Two Helices Against a Proline-Rich Edge: Redesigning a Minibinder for 2-Hydroxychromene-2-Carboxylate Isomerase

The surface at stake is an edge of the target where loops rich in proline, valine and phenylalanine sit beside a few helical residues. Much of it is greasy, but acidic side chains, a histidine and exposed backbone add polar spots. The target is 2-hydroxychromene-2-carboxylate isomerase from Pseudomonadota, and the binder is a 72-residue minibinder that covers this edge with two helices. Every structure and every effect on binding described here is a model's computed estimate, plausible perhaps, but never measured at the bench.

Target sequence: MSRVIDYFLAPHSPWTYLGHERFVAIAREAGATVRPIPIDLLKLFSVSGGLPLSQRPAQRQAYRLLELRRFSRHLGMPMHVEPTFFPVVPHAAARLIIAVDEADGAEAALRLTGALLRAVWEQQRDIADAATLTAILGEQALPAERLARSAADDIGARYDANTQRAIDASLFGAPSYVIDGELFWGQDRLDFVQRALAADRP

Starting binder sequence: MLTPEERQERRERLADNQRIQEALVKRIVSFIAKLANPGGLTKDEKMRIIYFLEAIIQRLARLMEEAARLAR

Predicted complex (target, then binder):
């Protein structure tokens, strides 16, 4: 039986960007099924005691930039640590991932997720902009109609339900990986994710 | 005394900084326009716009401090 990984993500998260491709590779190597779950991070922070980035102490904001530069160099991943279009409203991009997952499956949704993250962190693009999202769909060989589908009320309800599911599972950030009810938080925990998948857990 | 290469690098960094500042100001104006014409915005939508304004203004302040240093 293949293992199932619930992958809670945000399409504008720099930590999701830094971990995304490594996570997909780890899951593929393990033969695991990935369920991509886009969530509303601001909503999650509001109920978990987290502070939105701009409200954190200056020391924590400075350390975040230091760590982003550190991981960018360590991983050999190009990154604008302060991209032009950040902060960015992520809801249209998150809903688009849900629509693509529904119509085209998890592999397509994960491919789109990677493209959206690169758009923010590598390409100085605005993922809140409809024309940009349409262009990204075309670049990923996905139908432009997914954007219209993503705007439907039922997709919005699933985005809200995903976020509530994260709250109920005691998550407090993204990226988060849940395997057999065990939470791993952060792109810097992927070694533990890999170990958990390699272990023949009960 | 700066070398010609060092002077060119500072000019390029300053130009990039100013370009980003202009983009951020346009985003601020856009968000303010949404708040000034509030029909159809929920309380939650208004609070999210306020959060984005706070974040953009903090970033703009950092860019302005950097630009001042580059101009010395």
């Amino acid at each position: 039986m293949s293992r199932v990984i619930d992958y809670f993500l945000a399409p504008h998260s720099p930590w999701t960007y830094l971990g995304h491709e490594r996570f997909v590779a780890i899951a593929r190597e393990a033969g695991a099924t990935v369920r991509p779950i886009p969530i509303d991070l601001l909503k999650l922070f509001s109920v978990s005691g987290g502070l939105p980035l701009s409200q954190r102490p200056a020391q924590r904001q400075a350390y975040r930039l230091l760590e982003l530069r550190r991981f960018s160099r360590h991983l050999g991943m190009p990154m604008h640590v302060e991209p032009t279009f950040f902060p960015v409203v992520p809801h249209a991009a998150a809903r688009l991932i849900i629509a693509v997952d529904e119509a085209d499956g998890a592999e397509a949704a994960l491919r789109l997720t990677g493209a959206l993250l690169r758009a923010v962190w590598e390409q100085q693009r605005d993922i809140a902009d409809a024309a940009t999202l349409t262009a990204i769909l075309g670049e990923q060989a996905l139908p432009a109609e997914r954007l219209a589908r993503s705007a439907a009320d039922d997709i919005g309800a699933r985005y809200d339900a995903n976020t509530q599911r994260a709250i109920d599972a005691s998550l407090f950030g993204a990226p988060s990986y849940v395997i057999d009810g065990e939470l791993f938080w952060g792109q810097d925990r992927l070694d533990f994710v890999q170990r958990a998948l390699a272990a023949d857990r009960p | 005394m700066l070398t010609p290469e060092e002077r060119q690098e500072r000019r390029e960094r300053l130009a990039d900084n100013q370009r980003i500042q202009e983009a951020l100001v346009k985003r601020i104006v856009s968000f303010i326009a949404k708040l000034a014409n509030p029909g159809g915005l929920t309380k939650d939508e208004k609070m999210r716009i306020i959060y984005f304004l706070e974040a953009i203004i903090q970033r703009l302040a950092r860019l302005m401090e950097e630009a001042a240093r580059l101009a010395r």

In the starting model, binder Phe52, Ala55 and Ile56 press on the target's Pro87, while Arg48, Arg59 and Arg62 handle polar and acidic neighbors. Each round changes the best design so far, called the parent.

Q: What happens when the second helix takes three changes: tyrosine 51 to leucine, glutamate 54 to lysine and arginine 62 to tyrosine? In the parent, Tyr51 rests on the target's Leu42 and Pro52, Glu54 hydrogen-bonds to its Gln55, and Arg62 forms a salt bridge with its Glu82.

A: The predicted effect is negative, and the parent stays. The model can't place this variant with confidence, so no new contacts can be read. Losing the positive charge opposite Glu82 may contribute, but the three changes aren't separated.

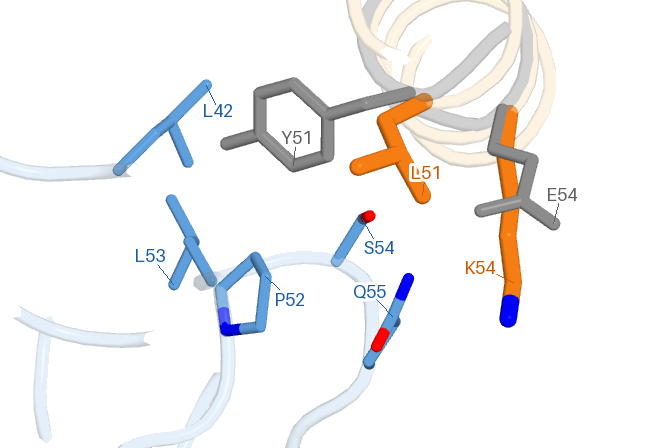
Binder changes tyrosine 51 to leucine and glutamate 54 to lysine, old side chains gray and new ones orange, with the variant laid onto the earlier pose beside the target's Leu42, Pro52 and Gln55 in blue. Here and below, any dashes link polar atoms that lie close in one sampled model; the text counts only contacts that most of the models share.

Q: Can the binder take isoleucine 20 to valine, alanine 55 to lysine and arginine 59 to lysine together? Ile20 only grazes the target's Thr84, and Ala55 sits against Pro87. Arg59 lies along Glu82 and hydrogen-bonds to the backbone of Glu82, Pro83 and Phe86.

A: This variant scores below the parent, which is kept. Its placement is again uncertain. A long, charged lysine where small Ala55 met a proline is one plausible problem, though the trio can't prove it.

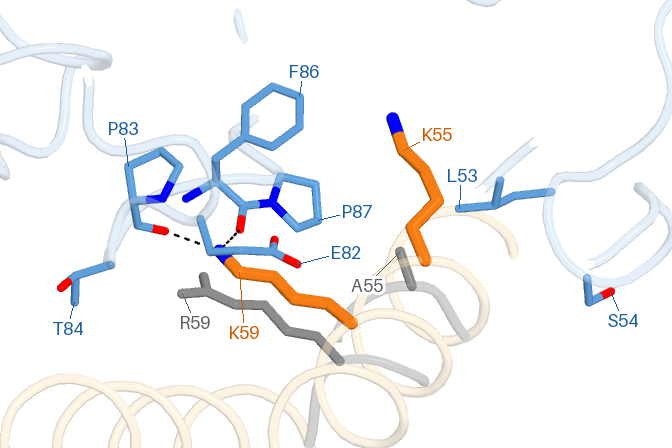
Binder changes arginine 59 to lysine and alanine 55 to lysine, near the target's Glu82, Pro83, Phe86 and Pro87.

Q: What about leucine 24 to proline, tyrosine 51 to asparagine and alanine 55 to glycine? Leu24, on the first helix, has only a glancing contact with the target's Thr84. Tyr51 covers Leu42 and Pro52, and Ala55 touches Pro87.

A: It is predicted to bind worse, so the parent remains. No trustworthy interface emerges. Proline and glycine both tend to weaken helices, which may be part of the trouble, but no single change can be blamed.

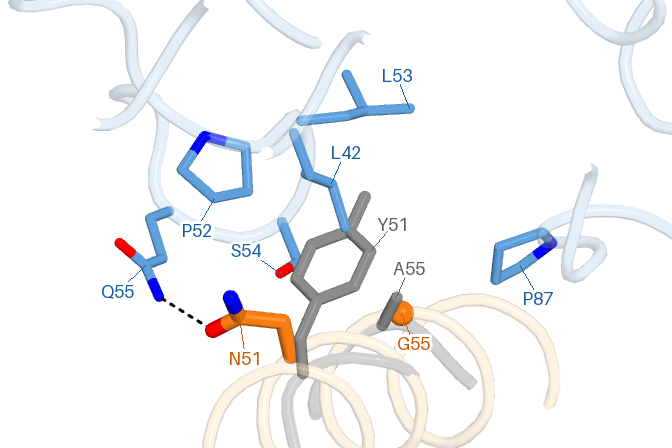
Binder changes tyrosine 51 to asparagine and alanine 55 to glycine, near the target's Leu42, Pro52 and Pro87.

Q: How does arginine 59 to lysine fare alone? The parent's Arg59 packs against the target's Glu82 and bonds to three backbone positions around it.

A: The predicted effect is positive, and Lys59 joins the parent. It still lies on Glu82 and bonds to the backbone of Pro83 and Phe86, giving up only the bond to Glu82's backbone. Lysine keeps the positive charge beside an acidic residue, but the contacts don't explain why it beats arginine.

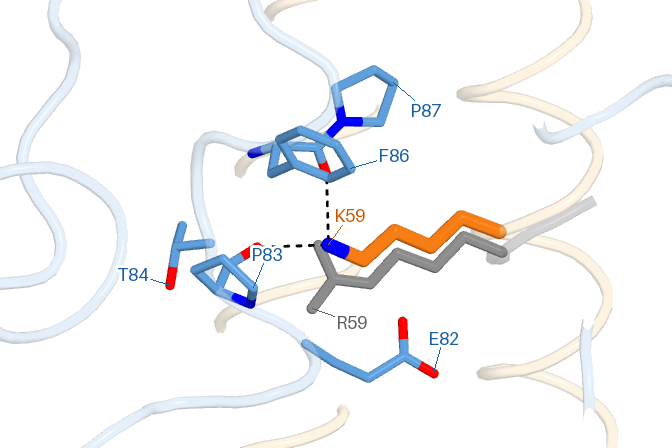
Binder change arginine 59 to lysine, near the target's Glu82, Pro83 and Phe86.

Q: Next come phenylalanine 52 to methionine, glutamate 54 to lysine and lysine 59 to leucine. Phe52 now spans the target's Leu42, Pro87, Val88 and Val89, Glu54 bonds to Ser54, and Lys59 holds the spot by Glu82. Does the trio help?

A: It scores far below the parent, which stands. The model loses its grip on the pose. Leucine 59 can't offer a positive charge to Glu82, a likely cost, yet the other two changes may matter as much.

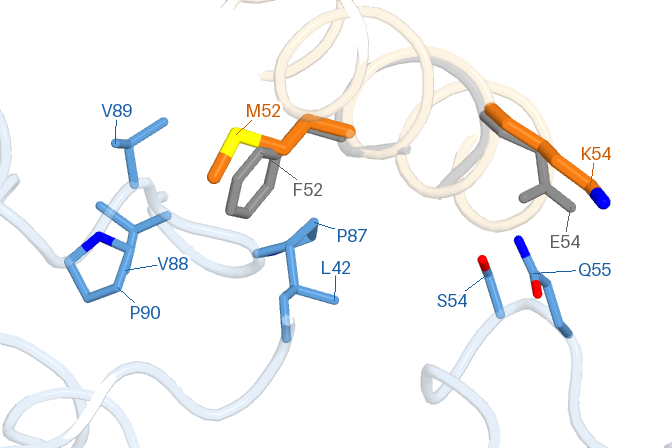
Binder changes phenylalanine 52 to methionine and glutamate 54 to lysine, with the variant laid onto the earlier pose near the target's Leu42, Pro87, Val88 and Val89.

Q: What if phenylalanine 52 becomes leucine, with nothing else altered? The aromatic ring covers four greasy target residues: Leu42, Pro87, Val88 and Val89.

A: This one is predicted to bind far better, and Leu52 becomes part of the parent. Leu52 itself touches only Pro87 and Val88. Around it, Arg27 gains a bond to the backbone of the target's Thr84 and packs on Phe85, and Arg48 reaches Leu42, while Gln58 loses its bond to Gln61. Perhaps the smaller, still greasy side chain lets its neighbors settle closer.

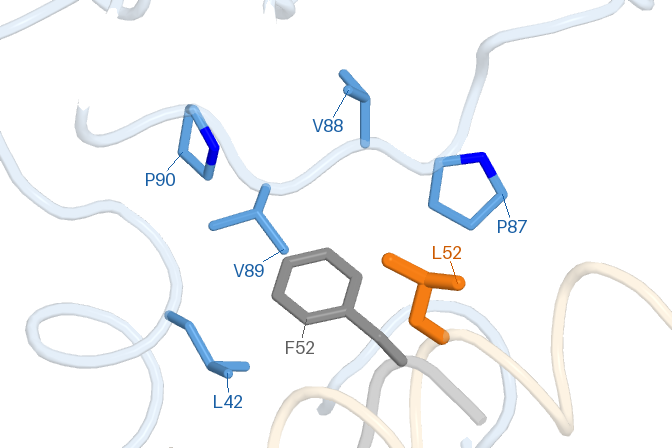
Binder change phenylalanine 52 to leucine, near the target's Leu42, Pro87, Val88 and Val89.

Q: Can the second helix turn more polar through arginine 48 to glutamate, isoleucine 50 to threonine and leucine 52 to asparagine? Arg48 pairs with the target's Asp40, packs on Leu42 and bonds to His91. Ile50 has no steady contact, and Leu52 sits on Pro87 and Val88.

A: The variant falls below the parent in predicted binding and is dropped. Glu48 packs on Leu42, Val89, Pro90 and His91 but lies near like-charged Asp40. Asn52 keeps its neighbors and adds a bond to Val88's backbone, while Tyr51, Glu54 and Arg62 each lose a contact. Repulsion at Asp40 may hurt, though the changes came together.

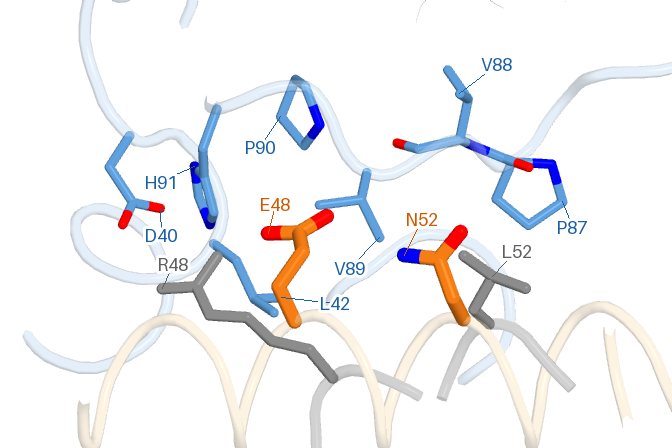
Binder changes arginine 48 to glutamate and leucine 52 to asparagine, near the target's Asp40, Leu42, Val88 and His91.

Q: Now arginine 48 to glutamate returns with different partners, isoleucine 20 to threonine and alanine 23 to valine. Ile20 and Ala23 merely graze the target around Thr84, while Arg48 has its salt bridge to Asp40. Where does this land?

A: It scores above the parent, and all three changes carry forward. Thr20 bonds to and packs on Thr84, Val23 covers Thr84 and Phe85, and Glu48 packs on Leu42 and His91 and bonds to the histidine. Arg27 loses its contacts with Thr84 and Phe85. Fuller contact from the first helix may outweigh the lost salt bridge, but credit can't be divided.

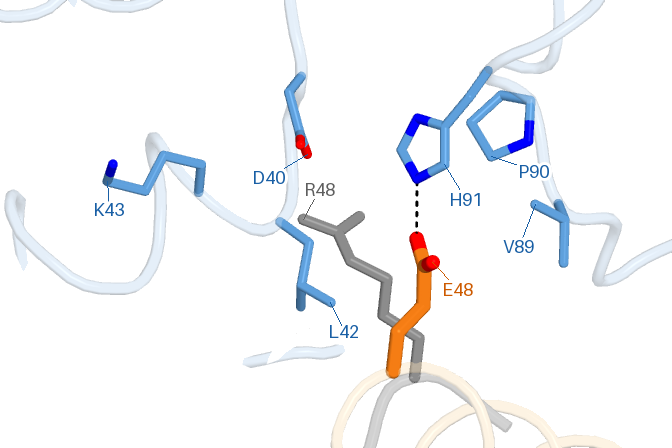
Binder change arginine 48 to glutamate, near the target's Asp40, Leu42 and His91.

Q: Would a slightly larger greasy side chain do more at position 23? The change is valine 23 to leucine, where valine covers the target's Thr84 and Phe85.

A: The predicted effect is negative, so Val23 stays. Leu23 keeps Phe85 but misses Thr84, Thr20 loses its bond to Thr84, and Leu52 lets go of Val88. The extra bulk probably disturbs a close fit.

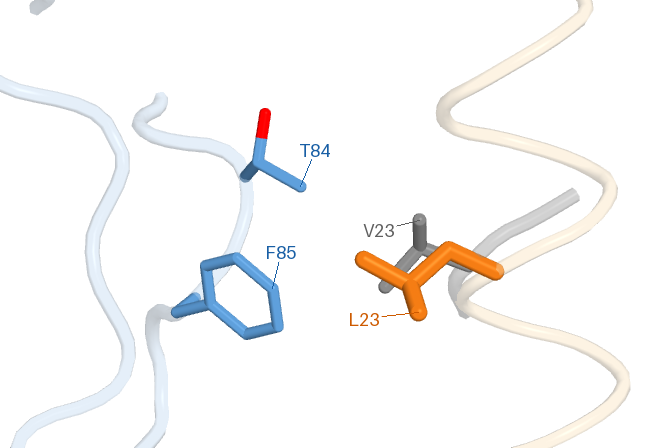
Binder change valine 23 to leucine, near the target's Thr84 and Phe85.

Q: Does position 48 need its charge? The round tries glutamate 48 to glutamine, a near match in size, where glutamate packs on the target's Leu42 and His91 and bonds to His91.

A: Apparently it helps, since glutamine is predicted to bind worse and the parent holds. Gln48 bonds to both Asp40 and His91 and still packs on Leu42, though Tyr51 no longer does. One possible reason is that the negative charge suits the histidine better than a neutral group.

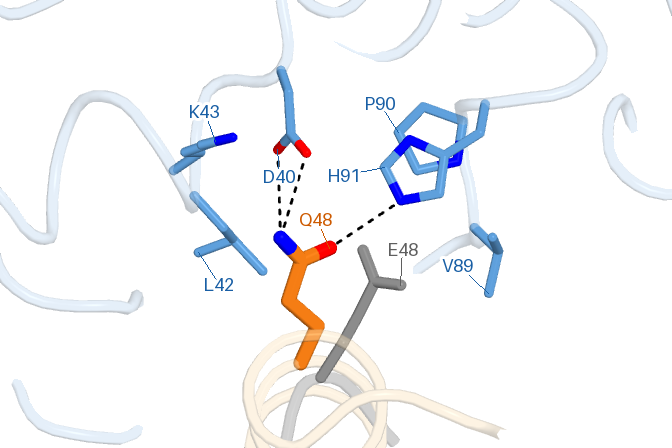
Binder change glutamate 48 to glutamine, near the target's Asp40, Leu42 and His91.

Q: What follows from threonine 20 to arginine, isoleucine 56 to glutamate and arginine 62 to lysine? Thr20 bonds to the target's Thr84, Ile56 packs on Pro87, and Arg62 touches Leu65 while pairing with Glu82.

A: Predicted binding drops far below the parent's, and the parent is retained. The pose can't be trusted. Putting charged glutamate where greasy Ile56 met a proline is a reasonable suspect, but it isn't isolated.

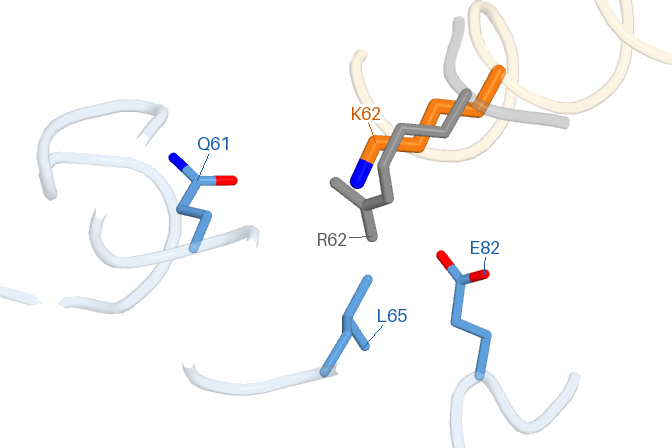
Binder change arginine 62 to lysine, near the target's Gln61, Leu65 and Glu82.

Q: How about glutamate 48 to glutamine again, now with leucine 52 to threonine and arginine 62 to leucine? These positions serve the target's His91, its Pro87 and Val88, and its Glu82, respectively.

A: The result is far worse in prediction, and nothing is kept. Gln48 packs on Val89, Pro90 and His91 without a bond, Thr52 sits on Pro87 and Val89, and Leu62 finds no steady partner. Ile56 also leaves Pro87, and Lys59 leaves Glu82. The lost charge pairing at position 62 likely contributes, alongside the other changes.

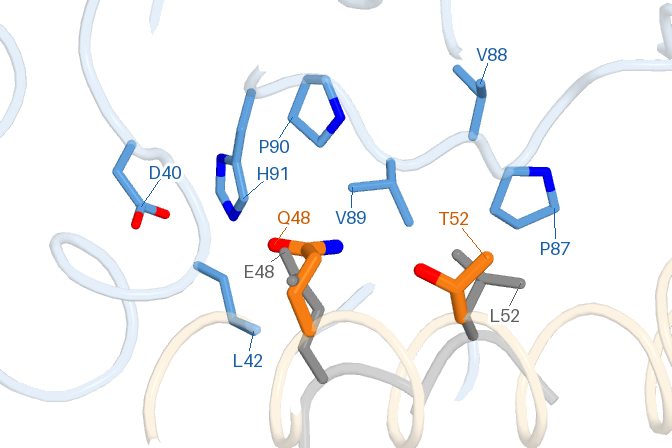
Binder changes glutamate 48 to glutamine and leucine 52 to threonine, near the target's Leu42, Pro87, Val89 and His91.

Q: Does reversing a charge away from the interface matter? Lysine 26 to glutamate alters a first-helix residue with no steady target contact.

A: Hardly: it scores level with the parent, which is kept. Glu26 touches nothing steadily either, which fits the flat result.

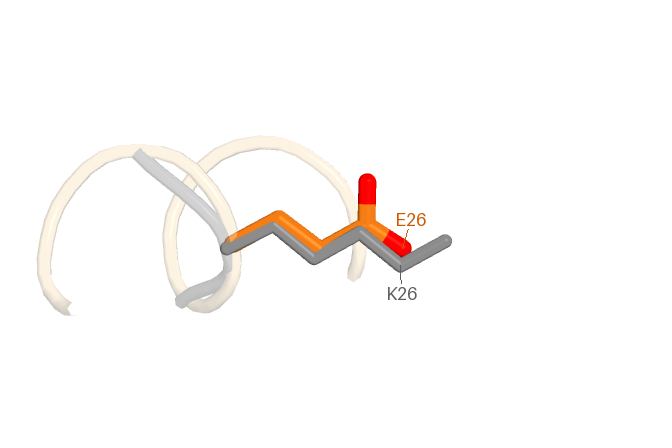
Binder change lysine 26 to glutamate, with no target residue close enough to be drawn.

Q: Is there room for alanine 55 to threonine, where alanine packs on the target's Pro87?

A: There seems to be, with no real predicted gain or loss, and the parent stays. Thr55 reaches Leu53 as well as Pro87, while Phe31 gives up Val89. The gained and lost contacts may roughly cancel.

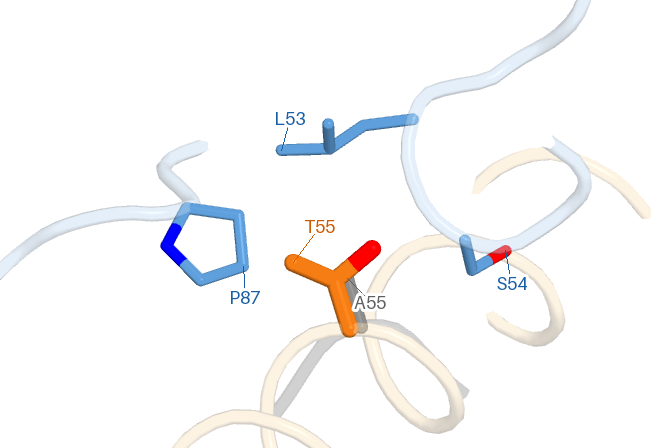
Binder change alanine 55 to threonine, near the target's Leu53, Ser54 and Pro87.

Q: Could a long, charged side chain replace a greasy one in leucine 52 to arginine? Leu52 rests on the target's Pro87 and Val88.

A: The predicted effect is negative, and Leu52 remains. Arg52 packs only on Val89, and Tyr51 loses Leu42. A positive charge probably sits poorly in this greasy patch.

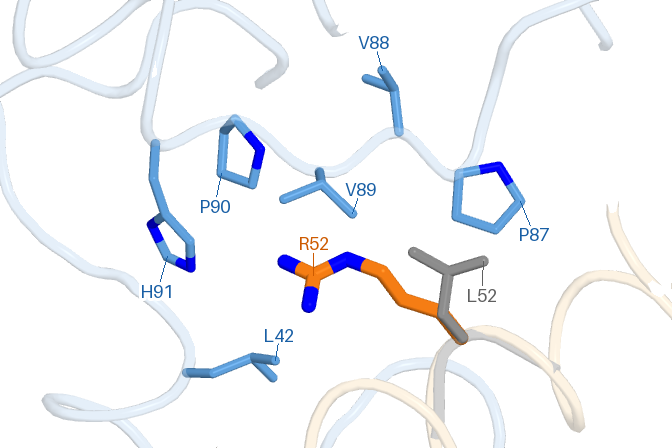
Binder change leucine 52 to arginine, near the target's Pro87, Val88 and Val89.

Q: Last, what do arginine 10 to asparagine, methionine 47 to tyrosine and alanine 55 to threonine do together? Residues 10 and 47 have no steady target contact, and Ala55 sits on Pro87.

A: The prediction is a near tie, so the parent is unchanged. Tyr47 gains Leu42 and Thr55 keeps Pro87, while Gln58 bonds to Gln61. Against that, Phe31 loses Val89, Leu52 loses Val88 and Tyr51 trades Gln55 for Ser54. These shifts may offset one another.

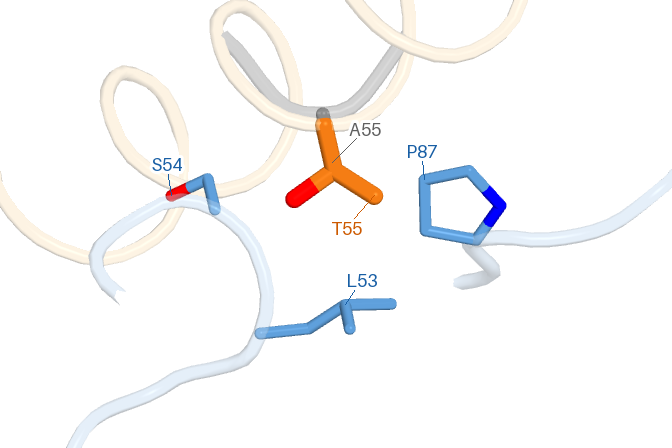
Binder change alanine 55 to threonine, near the target's Leu53, Ser54 and Pro87.

The overall best is therefore the parent set when Thr20, Val23 and Glu48 came in, which also carries Leu52 and Lys59. It is predicted to bind far better than the starting design.

Final binder sequence: MLTPEERQERRERLADNQRTQEVLVKRIVSFIAKLANPGGLTKDEKMEIIYLLEAIIQKLARLMEEAARLAR

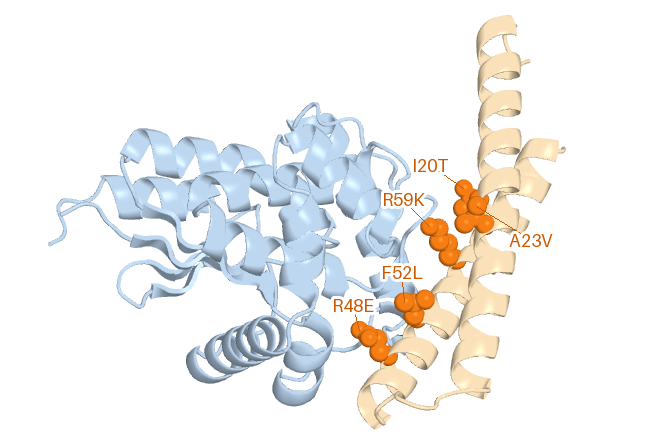
The whole final complex, target pale blue and binder pale orange, with the side chains that differ from the start shown as orange spheres.

What does this target want from a binder? The predictions favor a compact, greasy center over Pro87 and Val88. At position 52, leucine beats both phenylalanine and arginine in single changes. Position 55 suits small side chains, with alanine and threonine about equal, and Ile56 adds greasy contact. Toward Glu82, positive charge looks useful: lysine is favored over arginine at 59, and Arg62 is worth keeping, though its replacements were only tried in groups.

By Thr84 and Phe85, valine is preferred to leucine at 23, and Thr20 arrived in a successful group. Near His91, glutamate is favored over glutamine at 48, but its advantage over arginine is less certain, because it appeared in one better group and one worse. Tyr51 and Glu54 also look worth keeping, as every group that replaced them did worse.

The things to avoid are excess bulk at 23, charge at 52 and, more tentatively, loss of positive charge at 59 or 62. Changes away from the contact surface, such as the one at 26, appear to matter little.